# Swapping side chains on a minibinder for fungal profilin

The surface this binder covers runs across several strands of its target and onto neighbouring loops and helices, mixing nonpolar patches with charged side chains. The target is a Basidiomycota profilin, an actin-binding protein, and the 75-residue minibinder meets it with two helices.

Target sequence: MSWQAYVDTNLVGSGKVSKAAILGQQGGIWAQSAGYNLSQEEQNNLIKIHSDPSNAQANGVRAQGQKFLTIRADDRSVYGKKQADGIIIVKTKQAILVAEYAHPTQPGEATKVVEELADYLISVGY

Starting binder: LPNTPKERRRLRKRRIENTLQAYLIAYYKATMDLHLFIENNPGEADDGDRKLLAEMYKGLQEFVKMLEDFMDTID

Structure prediction before any mutation:
């Protein structure tokens, strides 16, 4: 399965994720949903976000110019909220999964989808 | 150099924001724990548990709004 298929099928195709990208931990967008444009600064910050969870807690998470308030941050998972919408950022062995969800999707519905894909990727070495 | 009264007020508000952010994180974790309980125990969870979860997600959204509004006053 290609990286784009993970975004289009497992993430966006679940119906629980409105926008998604997969970033390489060494840089570069491996895949992204149509119209999901992360600036280079946003990509750089997302790739390193799990190495300093306290910074994410203090400064929030930015994607497409929008700031999400951090509601979870540890060495694997950072979640942010903006009103009823949210962002989920999960680290695997080689990638960073970035997913946004929108009202009426509940946060737990979206996080389950993203975390399960992350578990799968880790189990196969990514 | 000593901070101006305006800068001191801004610093105090940022400390309050940090405390509220920590509380928001704990609230989210409790909400997720309830969500996982319901998903992992469908025969044990009842309509009251599901209603509570919906209410906690609504409360989370309201808390985020309050914190966003407070942050707008720091500038």
């Amino acid at each position: 399965m290609s990286w784009q298929a993970y975004v289009d099928t497992n993430l966006v195709g679940s119906g629980k994720v409105s926008k998604a990208a997969i970033l390489g931990q060494q840089g570069g967008i491996w895949a992204q949903s149509a119209g999901y444009n992360l600036s280079q600064e946003e990509q750089n910050n997302l790739i390193k976000i799990h190495s300093d969870p306290s910074n994410a807690q203090a400064n929030g998470v930015r994607a497409q110019g929008q700031k999400f308030l951090t509601i979870r941050a540890d060495d694997r998972s950072v979640y942010g909220k903006k009103q009823a919408d949210g962002i989920i950022i999960v680290k695997t062995k080689q990638a960073i999964l970035v997913a946004e969800y929108a009202h009426p999707t509940q946060p737990g519905e979206a996080t389950k989808v993203v975390e399960e894909l992350a578990d799968y990727l880790i189990s196969v070495g990514y | 150099l000593p901070n101006t009264p305006k800068e001191r007020r801004r610093l105090r508000k940022r400390r309050i924001e940090n405390t509220l952010q920590a509380y928001l994180i704990a609230y989210y974790k409790a909400t997720m724990d309830l969500h996982l309980f319901i998903e992992n125990n469908p025969g044990e969870a009842d309509d009251g548990d599901r209603k509570l979860l919906a209410e906690m997600y609504k409360g989370l959204q309201e808390f985020v709004k309050m914190l966003e509004d407070f942050m707008d006053t720091i500038d």

All structures and effects here are computed rather than measured, with each effect drawn from a comparison of predicted interfaces. Every candidate makes its swaps in the binder, starting from the running best.

## Q61D

What does aspartate at position 61 in helix 2 do?

The predicted effect is strongly positive. Glutamine rests against target A84, while aspartate keeps that contact and adds a salt bridge to target K81, which probably drives the gain. Binder L60 and V64 also pick up target K81 and K82, respectively. D61 carries forward.

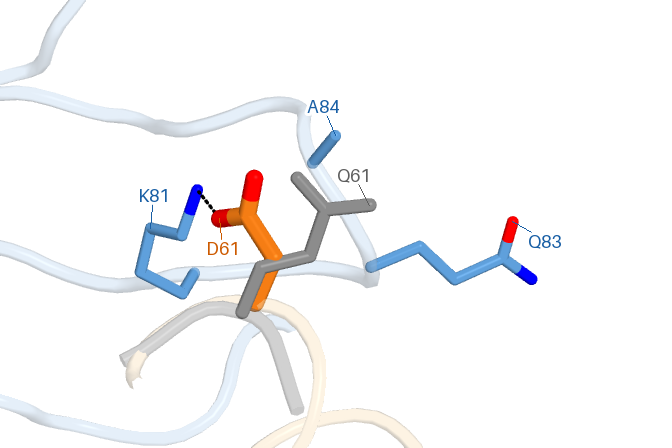
Q61D beside target K81, Q83 and A84, with the old side chain gray, the new one orange and target residues blue. Each close-up shows one of several predicted models, with close polar atoms joined by dashes; only those that persist from model to model count as bonds in the text.

## L67P

How does proline fare further along helix 2?

Its predicted effect is strongly negative. L67 leans on target L69, whereas this candidate cannot be placed reliably on the target. Proline lacks a backbone amide hydrogen and probably distorts the helix.

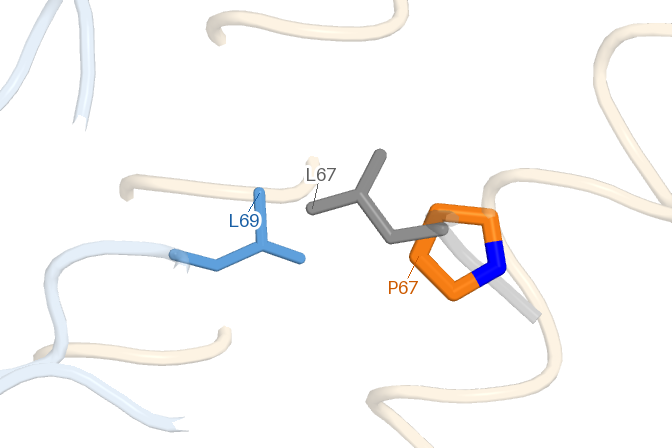
L67P near target L69.

## L24Y and D61H

What follows from one swap in each helix?

A large negative effect is predicted. In the running best, L24 touches target L69 and I71, and D61 pairs with target K81. The candidate has no dependable docked arrangement. Tyrosine may crowd the patch and histidine gives up the negative charge, but their shares cannot be separated.

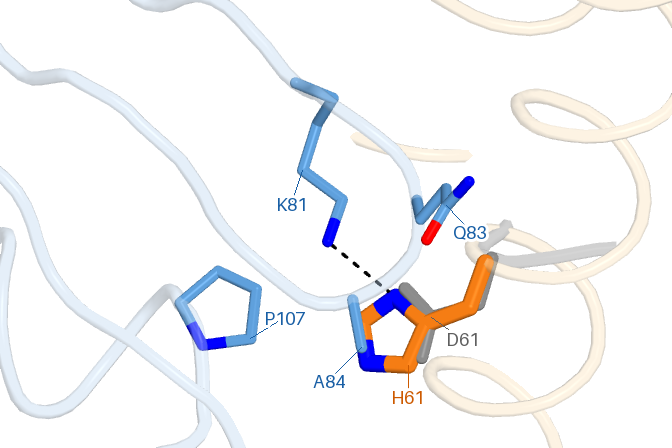
D61H with target K81, Q83, A84 and P107.

## M32Y

Does an aromatic ring at this helix 1 position matter?

The predicted effect is neutral. Methionine touches target G108, while tyrosine finds no lasting partner, and binder E68 leaves target L69. These contacts seem to contribute little, and M32 stays.

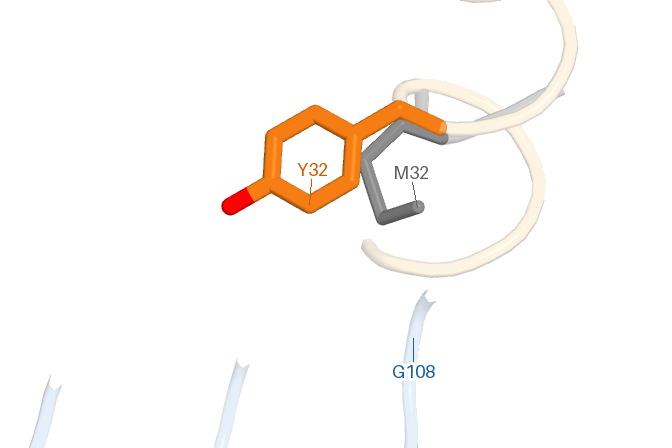
M32Y near target G108.

## I25V and Y28F

What happens when two helix 1 side chains are trimmed?

The predicted effect is positive. V25 keeps target I71 but loses target Q57. F28 retains tyrosine's contacts with target I71, R72 and Y79 and adds P107, so this largely nonpolar patch may prefer a ring without a hydroxyl. Binder E39 gains a salt bridge to target K112, though L24 and V64 lose some packing. Neither swap earns sole credit, and both carry forward.

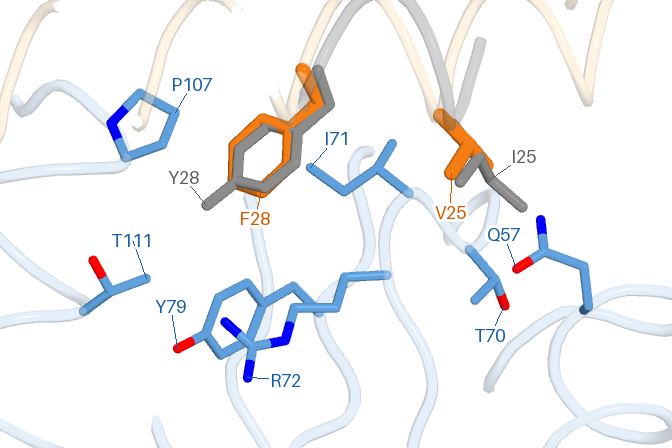
Y28F and I25V among target Q57, I71, R72, Y79 and P107.

## A22S and F28Y

What about adding two hydroxyls to helix 1?

This pair has a negative predicted effect. Position 22 has no stable target contact in either form, while Y28 keeps target I71 and Y79 but loses R72 and P107. Tyrosine is the likelier cause, although serine could also weaken the helix.

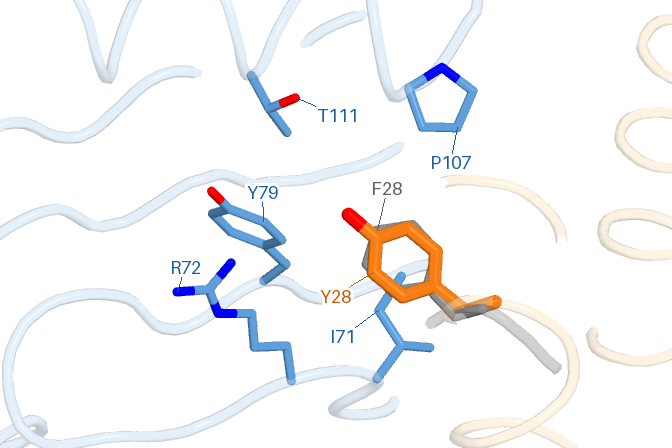
F28Y with target I71, R72, Y79 and P107.

## L36F

How does a larger nonpolar side chain fare late in helix 1?

Its predicted effect is positive. Leucine makes no lasting target contact, but phenylalanine reaches target G108 and K112, and binder M32 gains target P107 and T111. Glycine's lack of a side chain plausibly leaves room for the ring. F36 joins the running best.

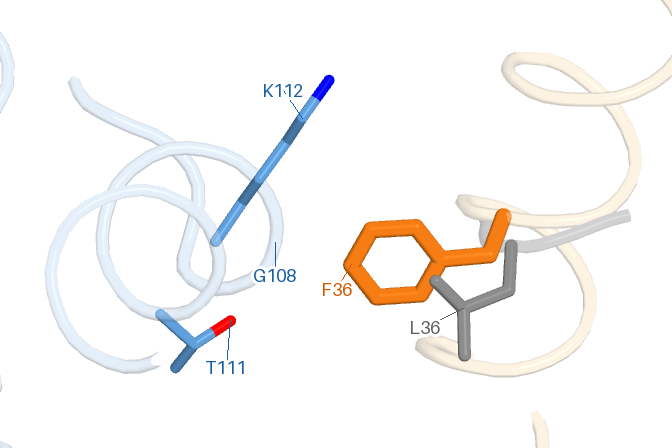
L36F beside target G108, T111 and K112.

## F28N and D61N

What does an asparagine in each helix do?

The predicted effect is negative. N28 touches target I71 and hydrogen-bonds to its backbone, but loses the ring's contacts with target Y79 and P107. N61 trades the salt bridge to target K81 for a hydrogen bond. The new bonds apparently cannot repay the combined loss of packing and charge.

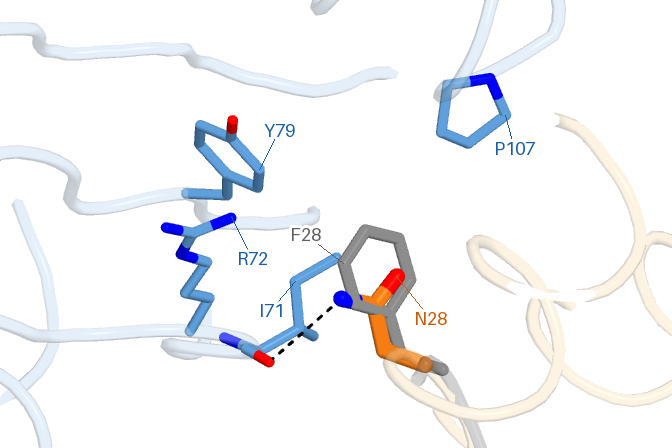
F28N with target I71, R72, Y79 and P107.

## A30V and M71D

What comes of valine in helix 1 and aspartate late in helix 2?

The prediction is essentially unchanged. Neither residue at position 30 engages the target. Position 71 exchanges packing against target L69 for a salt bridge to target K67, possibly an even trade. Neither swap is kept.

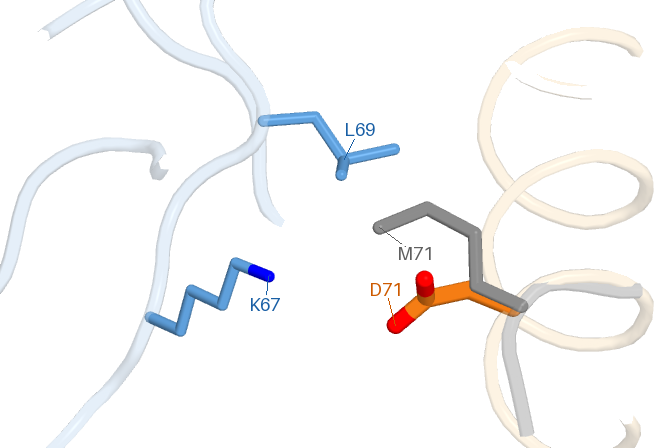
M71D near target K67 and L69.

## Q21T and V25I

What if one helix 1 side chain shortens while another grows?

The predicted effect is neutral. Q21 hydrogen-bonds to the backbone of target Q57 and T70, residues that threonine only grazes. I25 adds target Q57 to valine's contact with I71. Loss and gain may cancel, and the running best stands.

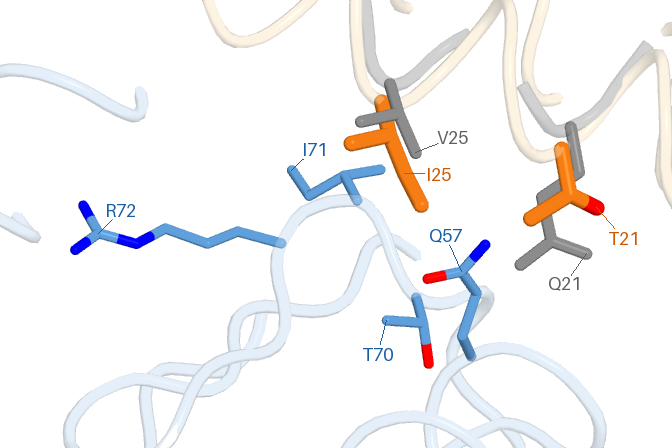
Q21T and V25I with target Q57, T70 and I71.

## E17F and V25I

How does the same isoleucine fare alongside phenylalanine earlier in helix 1?

Together they have a positive predicted effect. Glutamate has no regular target partner, whereas F17 lies against target L69, and I25 again reaches target Q57. Binder L24 regains target L69 and R14 bonds to the backbone of target A58, while M32, V64 and E68 shed some packing. Better cover of the nonpolar patch may explain the gain, but neither swap is tested alone. Both carry forward.

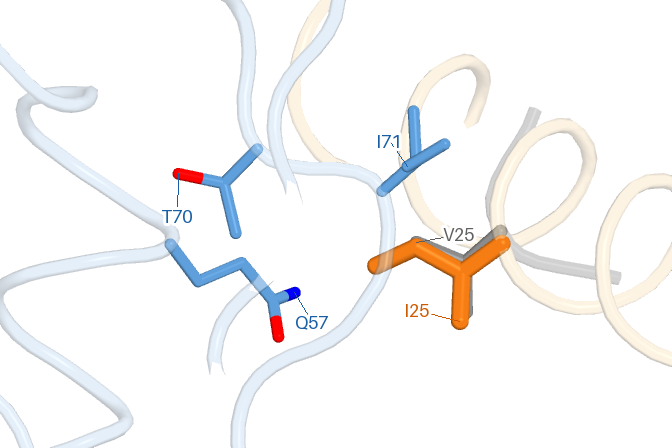
V25I beside target Q57, T70 and I71.

## F28Y and L67N

What happens when each helix becomes more polar?

The predicted effect is strongly negative. Y28 exchanges target P107 for R72. N67 only brushes target L69, where leucine sits snugly, and binder F17 loses L69 too, while Q21 lets go of target Q57. Weaker nonpolar cover of L69 may explain why this candidate falls further than the earlier one with F28Y.

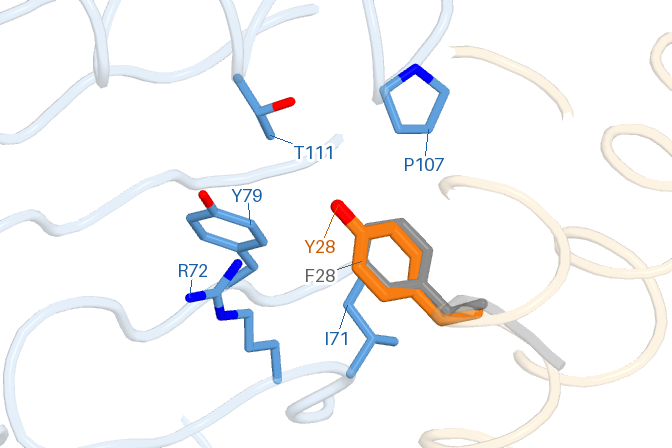
F28Y among target I71, R72, Y79 and P107.

## L60Y

What does tyrosine do midway along helix 2?

A large negative effect is predicted. Y60 keeps leucine's contact with target K81 and adds I71, while binder Q21 replaces L24 against target L69. These contacts do not explain so large a drop, though the ring may disturb packing between the helices.

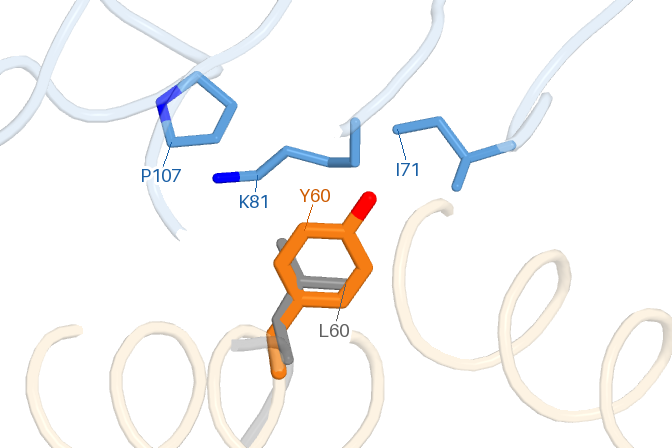
L60Y near target I71, K81 and P107.

## Y57Q

How does glutamine compare with tyrosine at this helix 2 position?

The prediction hardly moves. Glutamine keeps target Q106 but loses P107 and the backbone hydrogen bond to G108. New packing by binder M32, V64 and E68 may compensate. Y57 stays.

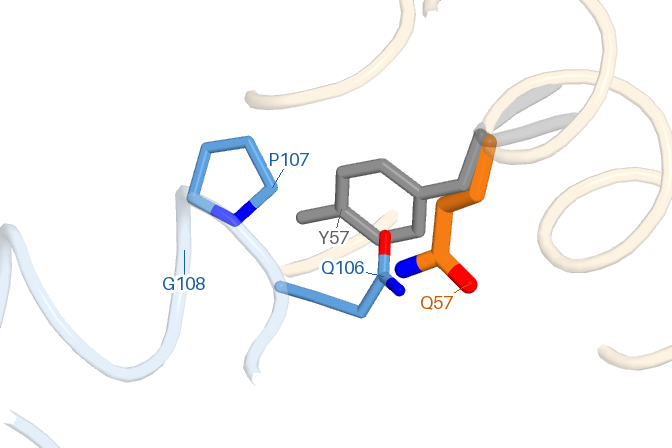
Y57Q with target Q106, P107 and G108.

## F36G and E68H

What follows from glycine in helix 1 and histidine in helix 2?

The predicted effect is negative. G36 loses target G108 and K112, and binder E39 stops packing against K112. Position 68 gives up target Q83, including a backbone hydrogen bond, to touch K67 and K82. Either swap could be responsible, and glycine may also loosen the helix.

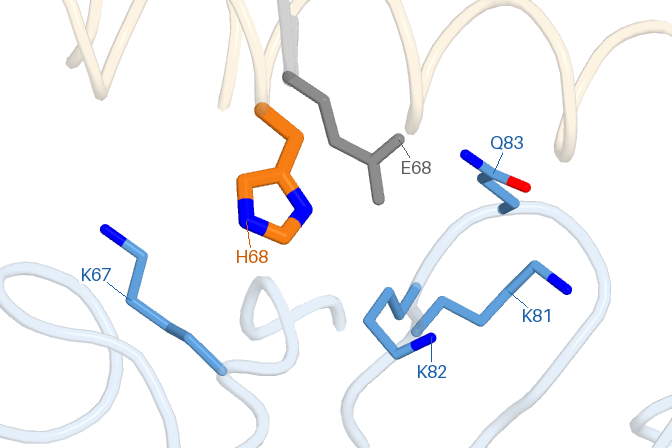
E68H beside target K67, K81, K82 and Q83.

## F17Y

Does a hydroxyl on this helix 1 ring matter?

Its predicted effect is neutral. Y17 only skims target L69, which phenylalanine lies against, and binder L24 loses L69 while M32 gains target T111. The position seems to tolerate either ring, and F17 remains.

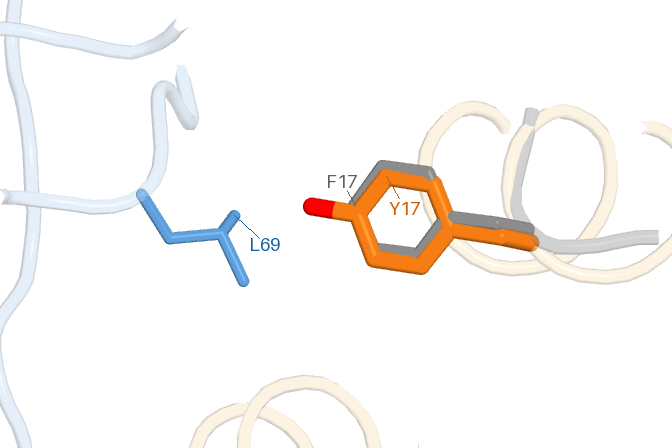
F17Y near target L69.

## R14E

What does reversing a charge early in helix 1 do?

No appreciable change is predicted. Arginine's hydrogen bond to the backbone of target A58 disappears and glutamate finds no replacement, suggesting that the bond is dispensable. R14 stays.

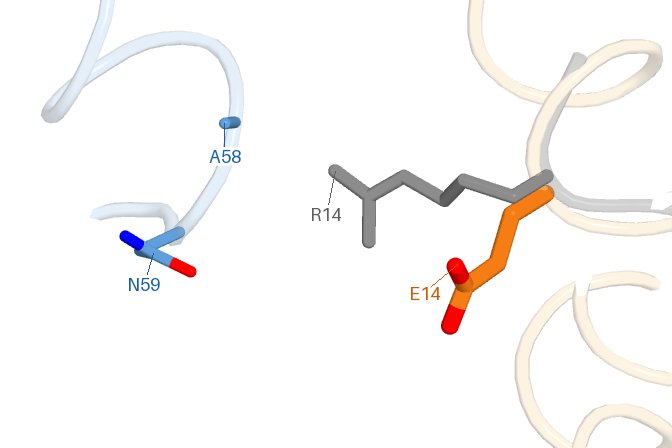
R14E with target A58 and N59.

## Q61D, Y28F, L36F and E17F together

The overall best is the candidate made with E17F and V25I, the latter restoring the starting isoleucine. Against the start, its four net swaps have a strongly positive predicted effect, and its interface is modelled with confidence.

Final binder: LPNTPKERRRLRKRRIFNTLQAYLIAYFKATMDLHFFIENNPGEADDGDRKLLAEMYKGLDEFVKMLEDFMDTID

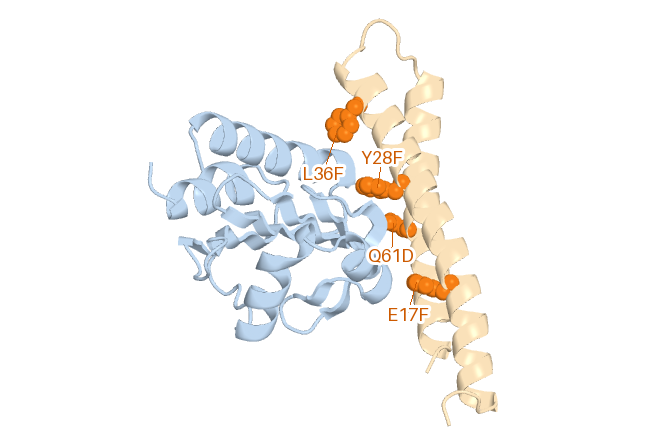
The whole final complex, with the target pale blue, the binder pale orange and side chains that differ from the start as orange spheres.

## What this profilin wants from a binder

The predictions favor nonpolar cover over target L69 and I71, supplied by binder F17, L24, I25, F28 and L67. They also favor phenylalanine at 36 against target G108 and K112, and a negative charge at 61 facing target K81. These last two have the clearest support, since each comes from a single swap. Binder Q21, E39 and E68 add polar contacts, while positions 14, 17, 32, 57 and 71 show some tolerance.

The predictions argue against proline at 67 and tyrosine at 60. Less certainly, because the swaps come in pairs, they also disfavor polar groups at 28 or 67, extra bulk at 24, glycine at 36 and loss of the charge at 61.